# Substitutions in a minibinder designed against an HRDC domain-containing protein

The starting design is an 89-residue minibinder that rests two helices against a helical surface of its target, an HRDC domain-containing protein. All structures and outcomes here are computed, and none has been checked by experiment.

Target sequence: MKCKVFRLRVDGEYQAEDEEHLNQFLEAVKVHQVHSAFVGAELNYWSVLIYYDEIVQEPVKDSINSALTSEIPLNSMQKKLFDILIKWRDTQAEYENLPAYVVCYNQWIREIVTMPVKTLEDFKKIKGFGERRIKKYGEQILKIMEVYQKIS

Starting design: DKELEKLLKELIKELKERLKELNGENFSPKEIAKFYFETTIDFMAANTVAKFLMPKNDKKEQKKLKKLMKKAEKEWKAIIKKIKKLRKQ

Predicted structure:
């Protein structure tokens, strides 16, 4: 059982952003309880306390570590790119205050580097990597891969 | 790494050119948002790769690359500050 606090600012421009951030979190965890309180005066926002459990099960469909085939090792370039994207993913999750798998599962990063993903449309070939993640992270992932390939 | 140094110098040059464009033209709110998005993606991607590929055994090269990264960040922040000003108009 874990807990996390969100702020939902009651300003039209920020409210939509804060709601989307909260919804992304709610979709990725098992919620047990929600408590909210309105905070007024200089700042108008809802303080939302959520008690939850992380969803421990990764998508097992097409997972290399759960498949009948042996692990396929990444070549040197793929391994370095995988490590770069893991660092990116962990940093992004920290900035957004989200569990790491909400941003991107390790197995999806493995698929990204081995396919390899070259276009936004290629992300659709990764089962479970939905339109929300493509819109939010797709261009950033592609740019990191492009930059790495350019200097490697 | 010389390729990493080249990457960072090219980024700094590109960011300076983008700042000049922002100072010289009228932009719609949609164009300003696109400018912000593309510039931030370019900076963050380069910064991420540079931090990962930072040479561990060459303190002289580390210092040079960190200086370039700081300069790129300064240019990026200047663009973001200009965008915030344009959005208030």
């Amino acid at each position: 059982m874990k807990c996390k606090v969100f702020r939902l600012r009651v300003d039209g421009e920020y409210q939509a952003e804060d709601e989307e951030h909260l919804n992304q979190f709610l979709e990725a965890v098992k919620v047990h309880q929600v408590h909210s309180a309105f905070v007024g005066a200089e700042l108008n926002y809802w303080s939302v306390l959520i008690y939850y459990d992380e969803i421990v099960q990764e998508p097992v469909k097409d997972s290399i570590n759960s498949a009948l085939t042996s692990e396929i090792p990444l070549n040197s370039m793929q391994k370095k790119l995988f490590d770069i994207l893991i660092k990116w993913r962990d940093t992004q999750a920290e900035y957004e205050n989200l569990p790491a798998y909400v941003v991107c599962y390790n197995q999806w990063i493995r698929e990204i580097v081995t396919m390899p993903v070259k276009t936004l449309e290629d992300f659709k070939k990764i089962k479970g990597f939905g339109e929300r993640r493509i819109k939010k992270y797709g261009e950033q992932i592609l740019k990191i891969m492009e930059v790495y390939q350019k200097i490697s | 790494d010389k390729e990493l140094e080249k990457l960072l110098k090219e980024l700094i040059k590109e960011l300076k050119e983008r700042l000049k464009e922002l100072n010289g033209e009228n932009f719609s709110p949609k164009e300003i948002a696109k400018f912000y998005f593309e510039t931030t993606i370019d900076f963050m991607a380069a910064n991420t790769v540079a931090k990962f590929l930072m040479p561990k055994n060459d303190k002289k090269e580390q210092k040079k690359l960190k200086k370039l990264m700081k300069k790129a960040e300064k240019e990026w922040k200047a663009i973001i500050k200009k965008i915030k000003k344009l959005r208030k108009q």

The binder's second helix supplies most of the interface. Its Ile41 lies against target Glu139, Gln140 and Lys143, Asp42 forms a salt bridge with Lys143, and Ala45 meets Lys143 and Ile144. Farther along, binder Thr48, Val49, Phe52 and Leu53 cover a largely hydrophobic patch comprising target Asp83, Ile84, Val147, Tyr148 and Ile151. From the first helix, Leu7 reaches target Val147 and Ile151.

Every substitution is in the binder, and each mutant is compared with the parent sequence, meaning the best design up to that point.

## Glu3 to Ala

Glu3, in the first helix, only grazes target Ile151. The mutant outperforms the starting design in silico and becomes the parent sequence. Ala3 touches Ile151 just as lightly, so contacts do not explain the gain. A small, helix-favoring residue may suit this hydrophobic neighbor better than a carboxylate does.

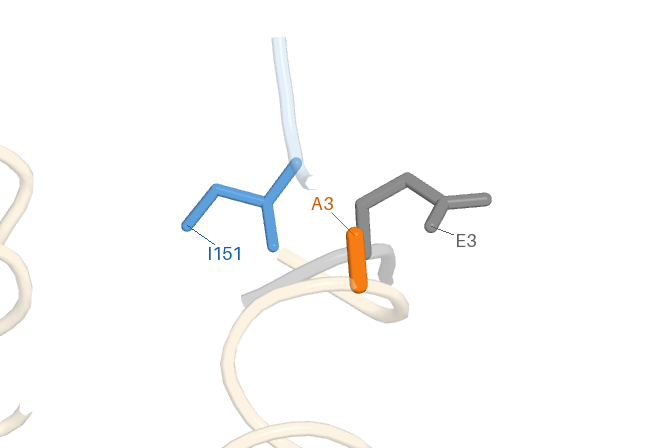
Glu3 to Ala beside target Ile151, with the old side chain in gray, the new one in orange and target residues in blue. Only one of the repeated predictions is pictured each time, with dashes for its possible hydrogen bonds; the text counts only contacts that most of the models share.

## Glu10 to Phe, Ala45 to Ile and Phe52 to Met

Glu10, in the first helix, has no lasting target contact. Ala45 sits against target Lys143 and Ile144, and Phe52 against Asp83, Ile84 and Tyr148. This combination underperforms by a wide margin and is discarded. No reliable pose emerges. Isoleucine may crowd the space around Ala45, although the substitutions cannot be judged separately.

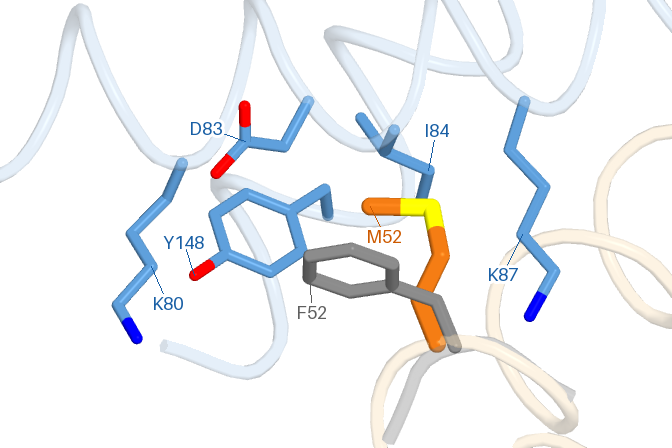
Phe52 to Met, overlaid on the parent pose near target Lys80, Asp83, Ile84, Lys87 and Tyr148.

## Leu7 to Ile

In the parent sequence, Leu7 rests on target Val147. Its isomer underperforms in silico, and leucine stays. Ile7 reaches Lys150 and Ile151 as well as Val147, but binder Thr48 and Val49 both lose target Ile84, and Val49 also loses Ile151. The reshaped side chain may gain local contacts at the expense of the second helix's fit.

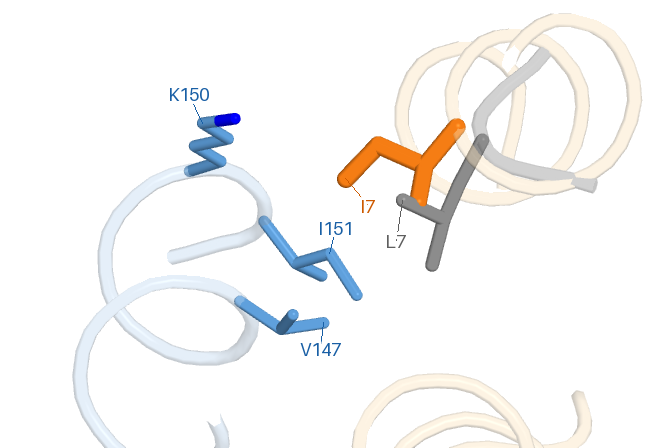
Leu7 to Ile with target Val147, Lys150 and Ile151.

## Glu10 to Met, Val49 to Pro and Leu53 to Gly

Glu10 has no regular partner on the target, whereas Val49 contacts Ile84, Val147, Tyr148 and Ile151, and Leu53 shares the last two. The mutant underperforms severely and is dropped. Its placement on the target is uncertain. Proline and glycine both tend to destabilize helices, and here they probably also strip hydrophobic surface from the heart of the interface.

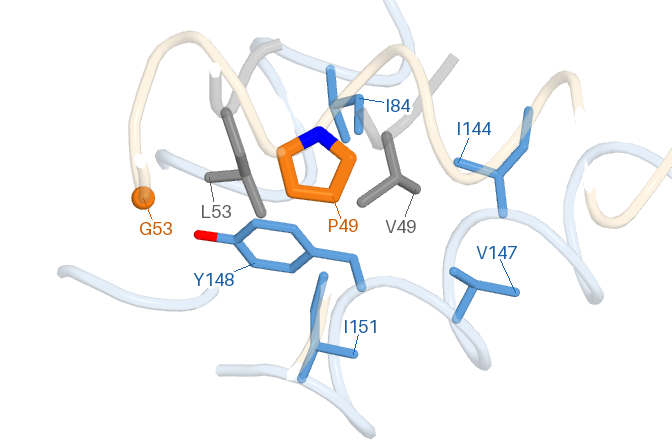
Val49 to Pro and Leu53 to Gly, overlaid on the parent pose with target Ile84, Ile144, Val147, Tyr148 and Ile151.

## Lys30 to Ala and Ile41 to Val

Both positions belong to the second helix, where Lys30 makes no consistent target contact and Ile41 meets Glu139, Gln140 and Lys143. Together the substitutions outperform the parent sequence, and both are carried forward. Ala30 remains uninvolved, Val41 keeps the same partners, and binder Phe52 gains target Lys87. The helix may settle a little differently, but neither substitution can be credited alone.

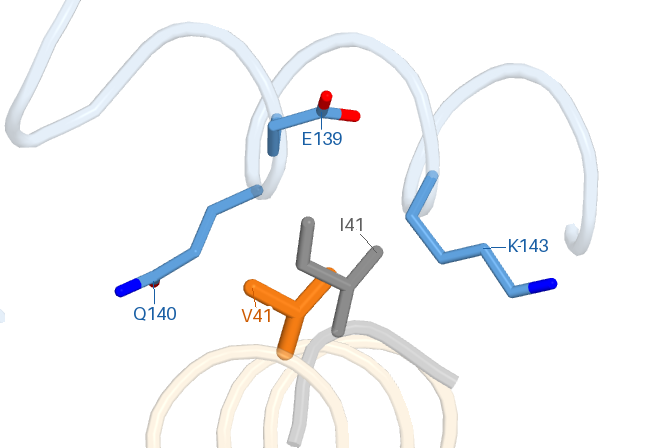
Ile41 to Val against target Glu139, Gln140 and Lys143.

## Leu7 to Asn, Ala45 to His and Val49 to Gln

Leu7 touches target Val147, Ala45 touches Lys143 and Ile144, and Val49 lies among Ile84, Val147, Tyr148 and Ile151. With all three replaced, the design greatly underperforms in silico and is set aside. The prediction offers no dependable arrangement of the complex. Burying polar groups against hydrophobic side chains is a likely cost, and histidine also needs much more room than alanine.

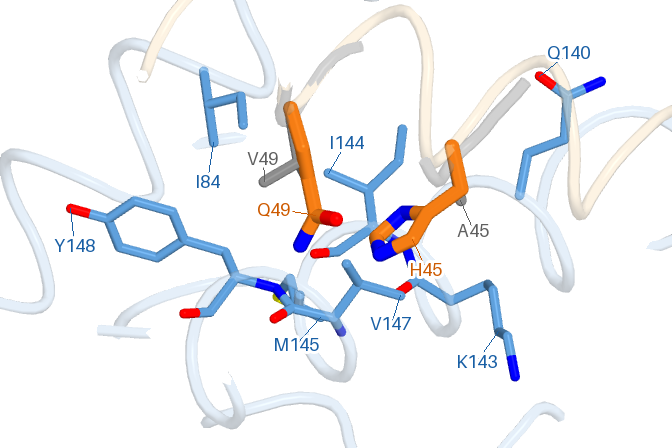
Ala45 to His and Val49 to Gln, overlaid on the parent pose near target residues including Ile84, Lys143, Ile144, Val147 and Tyr148.

## Phe37 to Glu

Phe37, in the second helix, leans on target Glu139. The mutant performs about as well as the parent sequence, which is retained. Glu37 merely brushes Lys135 and Glu139, suggesting that the aromatic contact contributes little at this edge of the site.

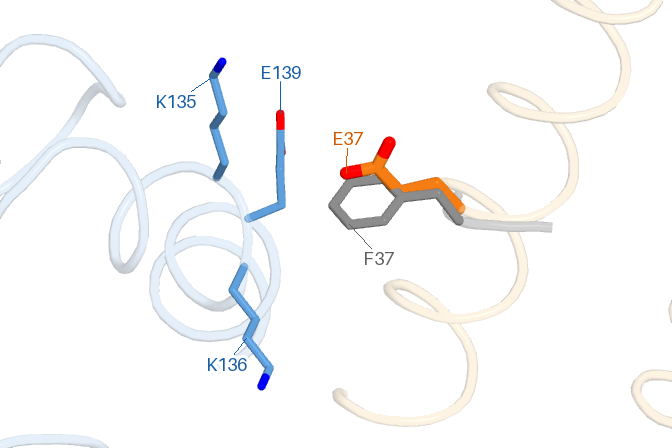
Phe37 to Glu near target Lys135, Lys136 and Glu139.

## Ala3 to Tyr

Ala3 makes only glancing contact with target Ile151. Tyrosine here underperforms heavily, so alanine is kept. The mutant cannot be placed on the target with confidence. As this is the sole substitution, a plausible inference is that the large ring does not fit beside the target's final helix.

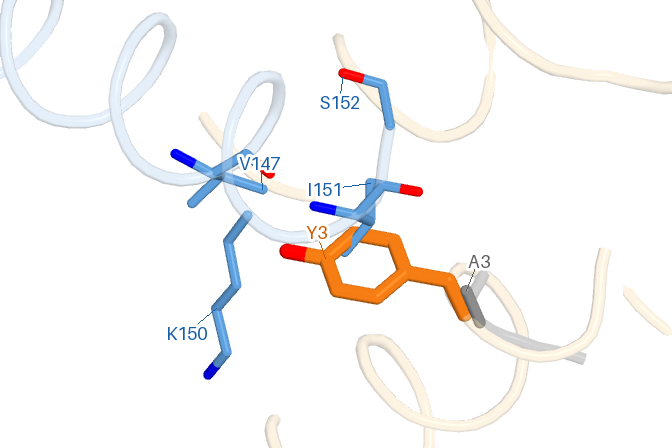
Ala3 to Tyr, overlaid on the parent pose with target Val147, Lys150, Ile151 and Ser152.

## Glu10 to Lys, Val41 to Leu and Ala45 to Val

Glu10 still lacks a stable target contact. Val41 lies against target Glu139, Gln140 and Lys143, and Ala45, one turn along, against Lys143 and Ile144. In silico the mutant underperforms by far and is not adopted. No trustworthy pose is obtained. Enlarging adjacent interface residues may hold the helices apart, and the charge reversal at position 10 could also contribute.

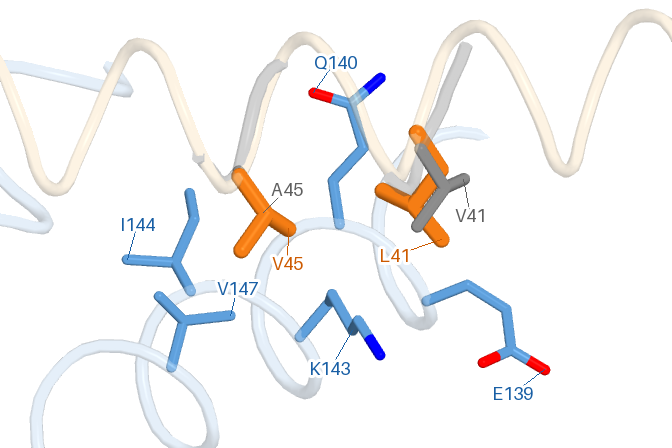
Val41 to Leu and Ala45 to Val, overlaid on the parent pose with target Glu139, Gln140, Lys143, Ile144 and Val147.

## Leu7 to Val, Phe37 to Arg and Asp42 to Tyr

Leu7 contacts target Val147, Phe37 contacts Glu139, and Asp42 pairs with the charge of Lys143. This mutant outperforms the parent sequence and replaces it.

Val7 now meets Lys150 and Ile151, Arg37 forms a salt bridge with Glu139, and Tyr42 lies along Lys143 and Val147. Binder Leu4 gains target Ile151, and Val41 makes a backbone hydrogen bond to Gln140. Meanwhile, binder Thr48 loses Ile144, and Phe52 loses Lys87 and Tyr148. The new ion pair and tyrosine's cover of Val147 may outweigh these losses and that of the old salt bridge, though individual contributions are unresolved.

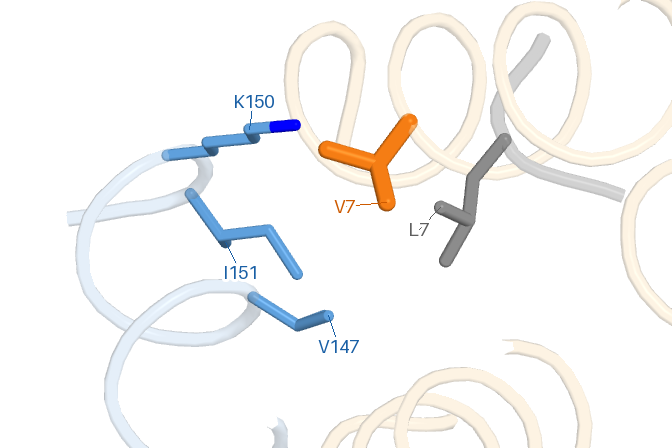
Leu7 to Val with target Val147, Lys150 and Ile151.

## Leu4 to Ile, Met44 to Ala and Val49 to Ile

Leu4 rests on target Ile151, Met44 in the second helix skims Gln140, and Val49 contacts Val147 and Tyr148. The result substantially underperforms, leaving the parent sequence in place.

Ile4 keeps Ile151, Ala44 grazes Trp88 and Gln140, and Ile49 trades Tyr148 for Ile151 as the binder shifts. Binder Thr48 gains target Ile84, and binder Arg87 forms a salt bridge with target Glu17. However, Ala3 loses Ile151, Ala45 loses Lys143, and the hydrogen bond from Val41 disappears. Even conservative substitutions seem able, in combination, to unseat this interface.

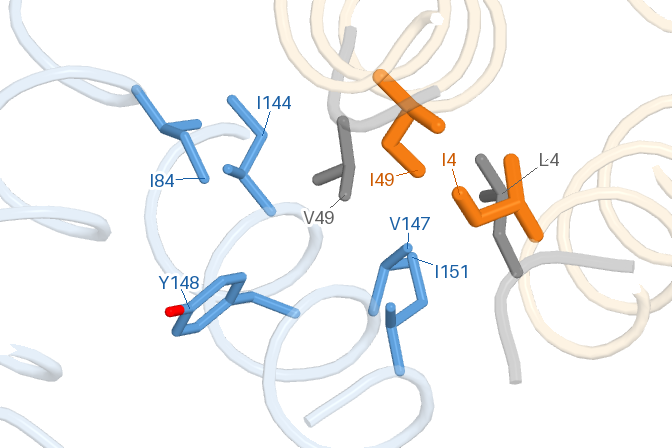
Val49 to Ile and Leu4 to Ile with target Ile84, Ile144, Val147, Tyr148 and Ile151.

## Glu17 to Lys

Binder Glu17, in the first helix, has no persistent contact with the target. Reversing its charge leaves performance essentially unchanged, and the substitution is not kept. Lys17 finds no partner either, which probably explains the indifference.

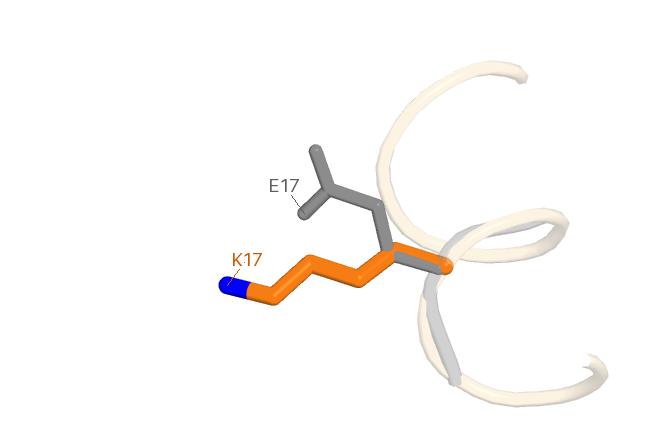
Glu17 to Lys, with no target residue near enough to be drawn.

## Lys13 to Ala, Val41 to Ile and Phe52 to Val

Lys13, in the first helix, does not steadily engage the target. Val41 contacts Glu139, Gln140 and Lys143, with a backbone hydrogen bond to Gln140, and Phe52 covers Asp83 and Ile84. The mutant outperforms in silico, and all three substitutions enter the parent sequence.

Ala13 stays clear of the target, while the restored Ile41 keeps valine's neighbors without the hydrogen bond. Val52 adds target Lys87, as does binder Thr48, and Leu53 gains Lys80 and Ile84. A smaller residue at position 52 may let this end of the helix approach more closely, but its effect is not isolated.

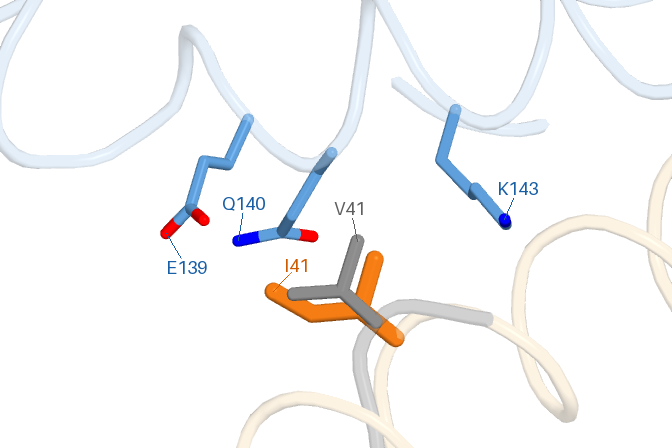
Val41 to Ile against target Glu139, Gln140 and Lys143.

## Ala3 to Asn, Tyr42 to Phe and Ala45 to Val

Ala3 sits on target Ile151, Tyr42 on Lys143 and Val147, and Ala45 on Lys143 and Ile144. These substitutions underperform sharply and are rejected. Asn3 retains Ile151, Phe42 loses Val147, and Val45 exchanges Lys143 for Val147. Valine may intrude where the aromatic ring previously lay, and a polar amide beside Ile151 may add to the cost.

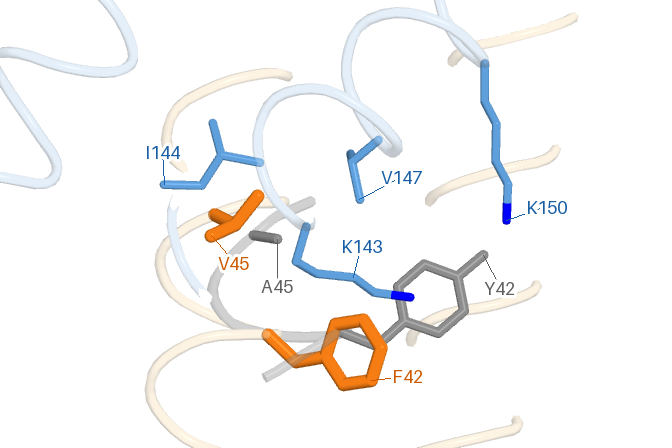
Ala45 to Val and Tyr42 to Phe with target Lys143, Ile144, Val147 and Lys150.

## Arg37 to Phe and Ala45 to Val

Arg37 forms a salt bridge with target Glu139, and Ala45 lies against Lys143 and Ile144. The pair underperforms by a large margin, so the parent sequence stands. No convincing pose is predicted. Earlier parents accommodate Phe37, which points to Val45 as the likelier cause, although removing the salt bridge may matter too.

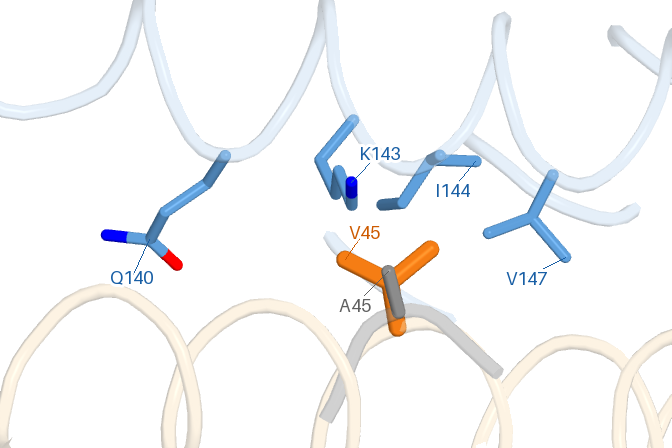
Ala45 to Val, overlaid on the parent pose with target Gln140, Lys143, Ile144 and Val147.

## The final design

The best design overall carries Ala3, Val7, Ala13, Ala30, Arg37, Tyr42 and Val52, with position 41 back at isoleucine. It far outperforms the starting design in silico, and its interface is predicted with confidence.

Final design: DKALEKVLKELIAELKERLKELNGENFSPAEIAKFYRETTIYFMAANTVAKVLMPKNDKKEQKKLKKLMKKAEKEWKAIIKKIKKLRKQ

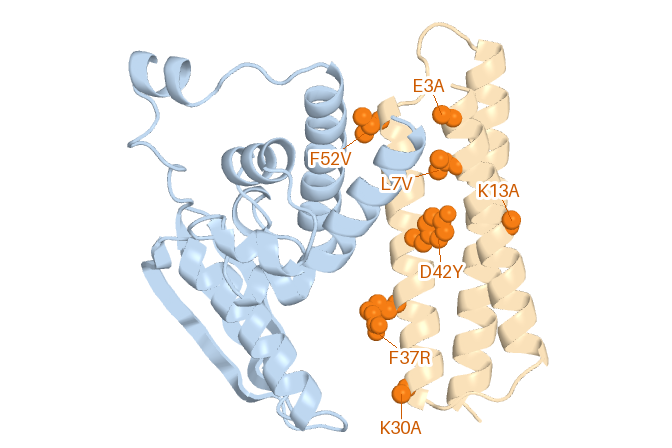
The final complex, with the target in pale blue, the binder in pale orange and side chains that differ from the start as orange spheres.

## What the predictions favor

The predictions favor compact hydrophobic residues along the binder's second helix. Ala45 fits against target Lys143 and Ile144, Val49 against Ile84 and Val147, and Val52 against Asp83, Ile84 and Lys87. Leu53 spans Lys80, Ile84, Tyr148 and Ile151, while Thr48 meets Lys87 and Trp88. Position 41 accepts isoleucine or valine, and Tyr42 covers target Lys143 and Val147.

From the first helix, small side chains such as Ala3 and Val7 suit target Ile151. Complementary charges flank the site, with binder Arg37 paired to target Glu139 and, in the final design, binder Glu10 to target Lys150.

The clearest things to avoid are tyrosine at position 3 and isoleucine in place of Leu7, each unfavorable on its own. Every mutant that enlarges Ala45 or replaces Val49 or Glu10 underperforms greatly, though always alongside other substitutions. The predictions therefore favor keeping those residues, and keeping added bulk, polar groups and helix breakers out of the center of the interface.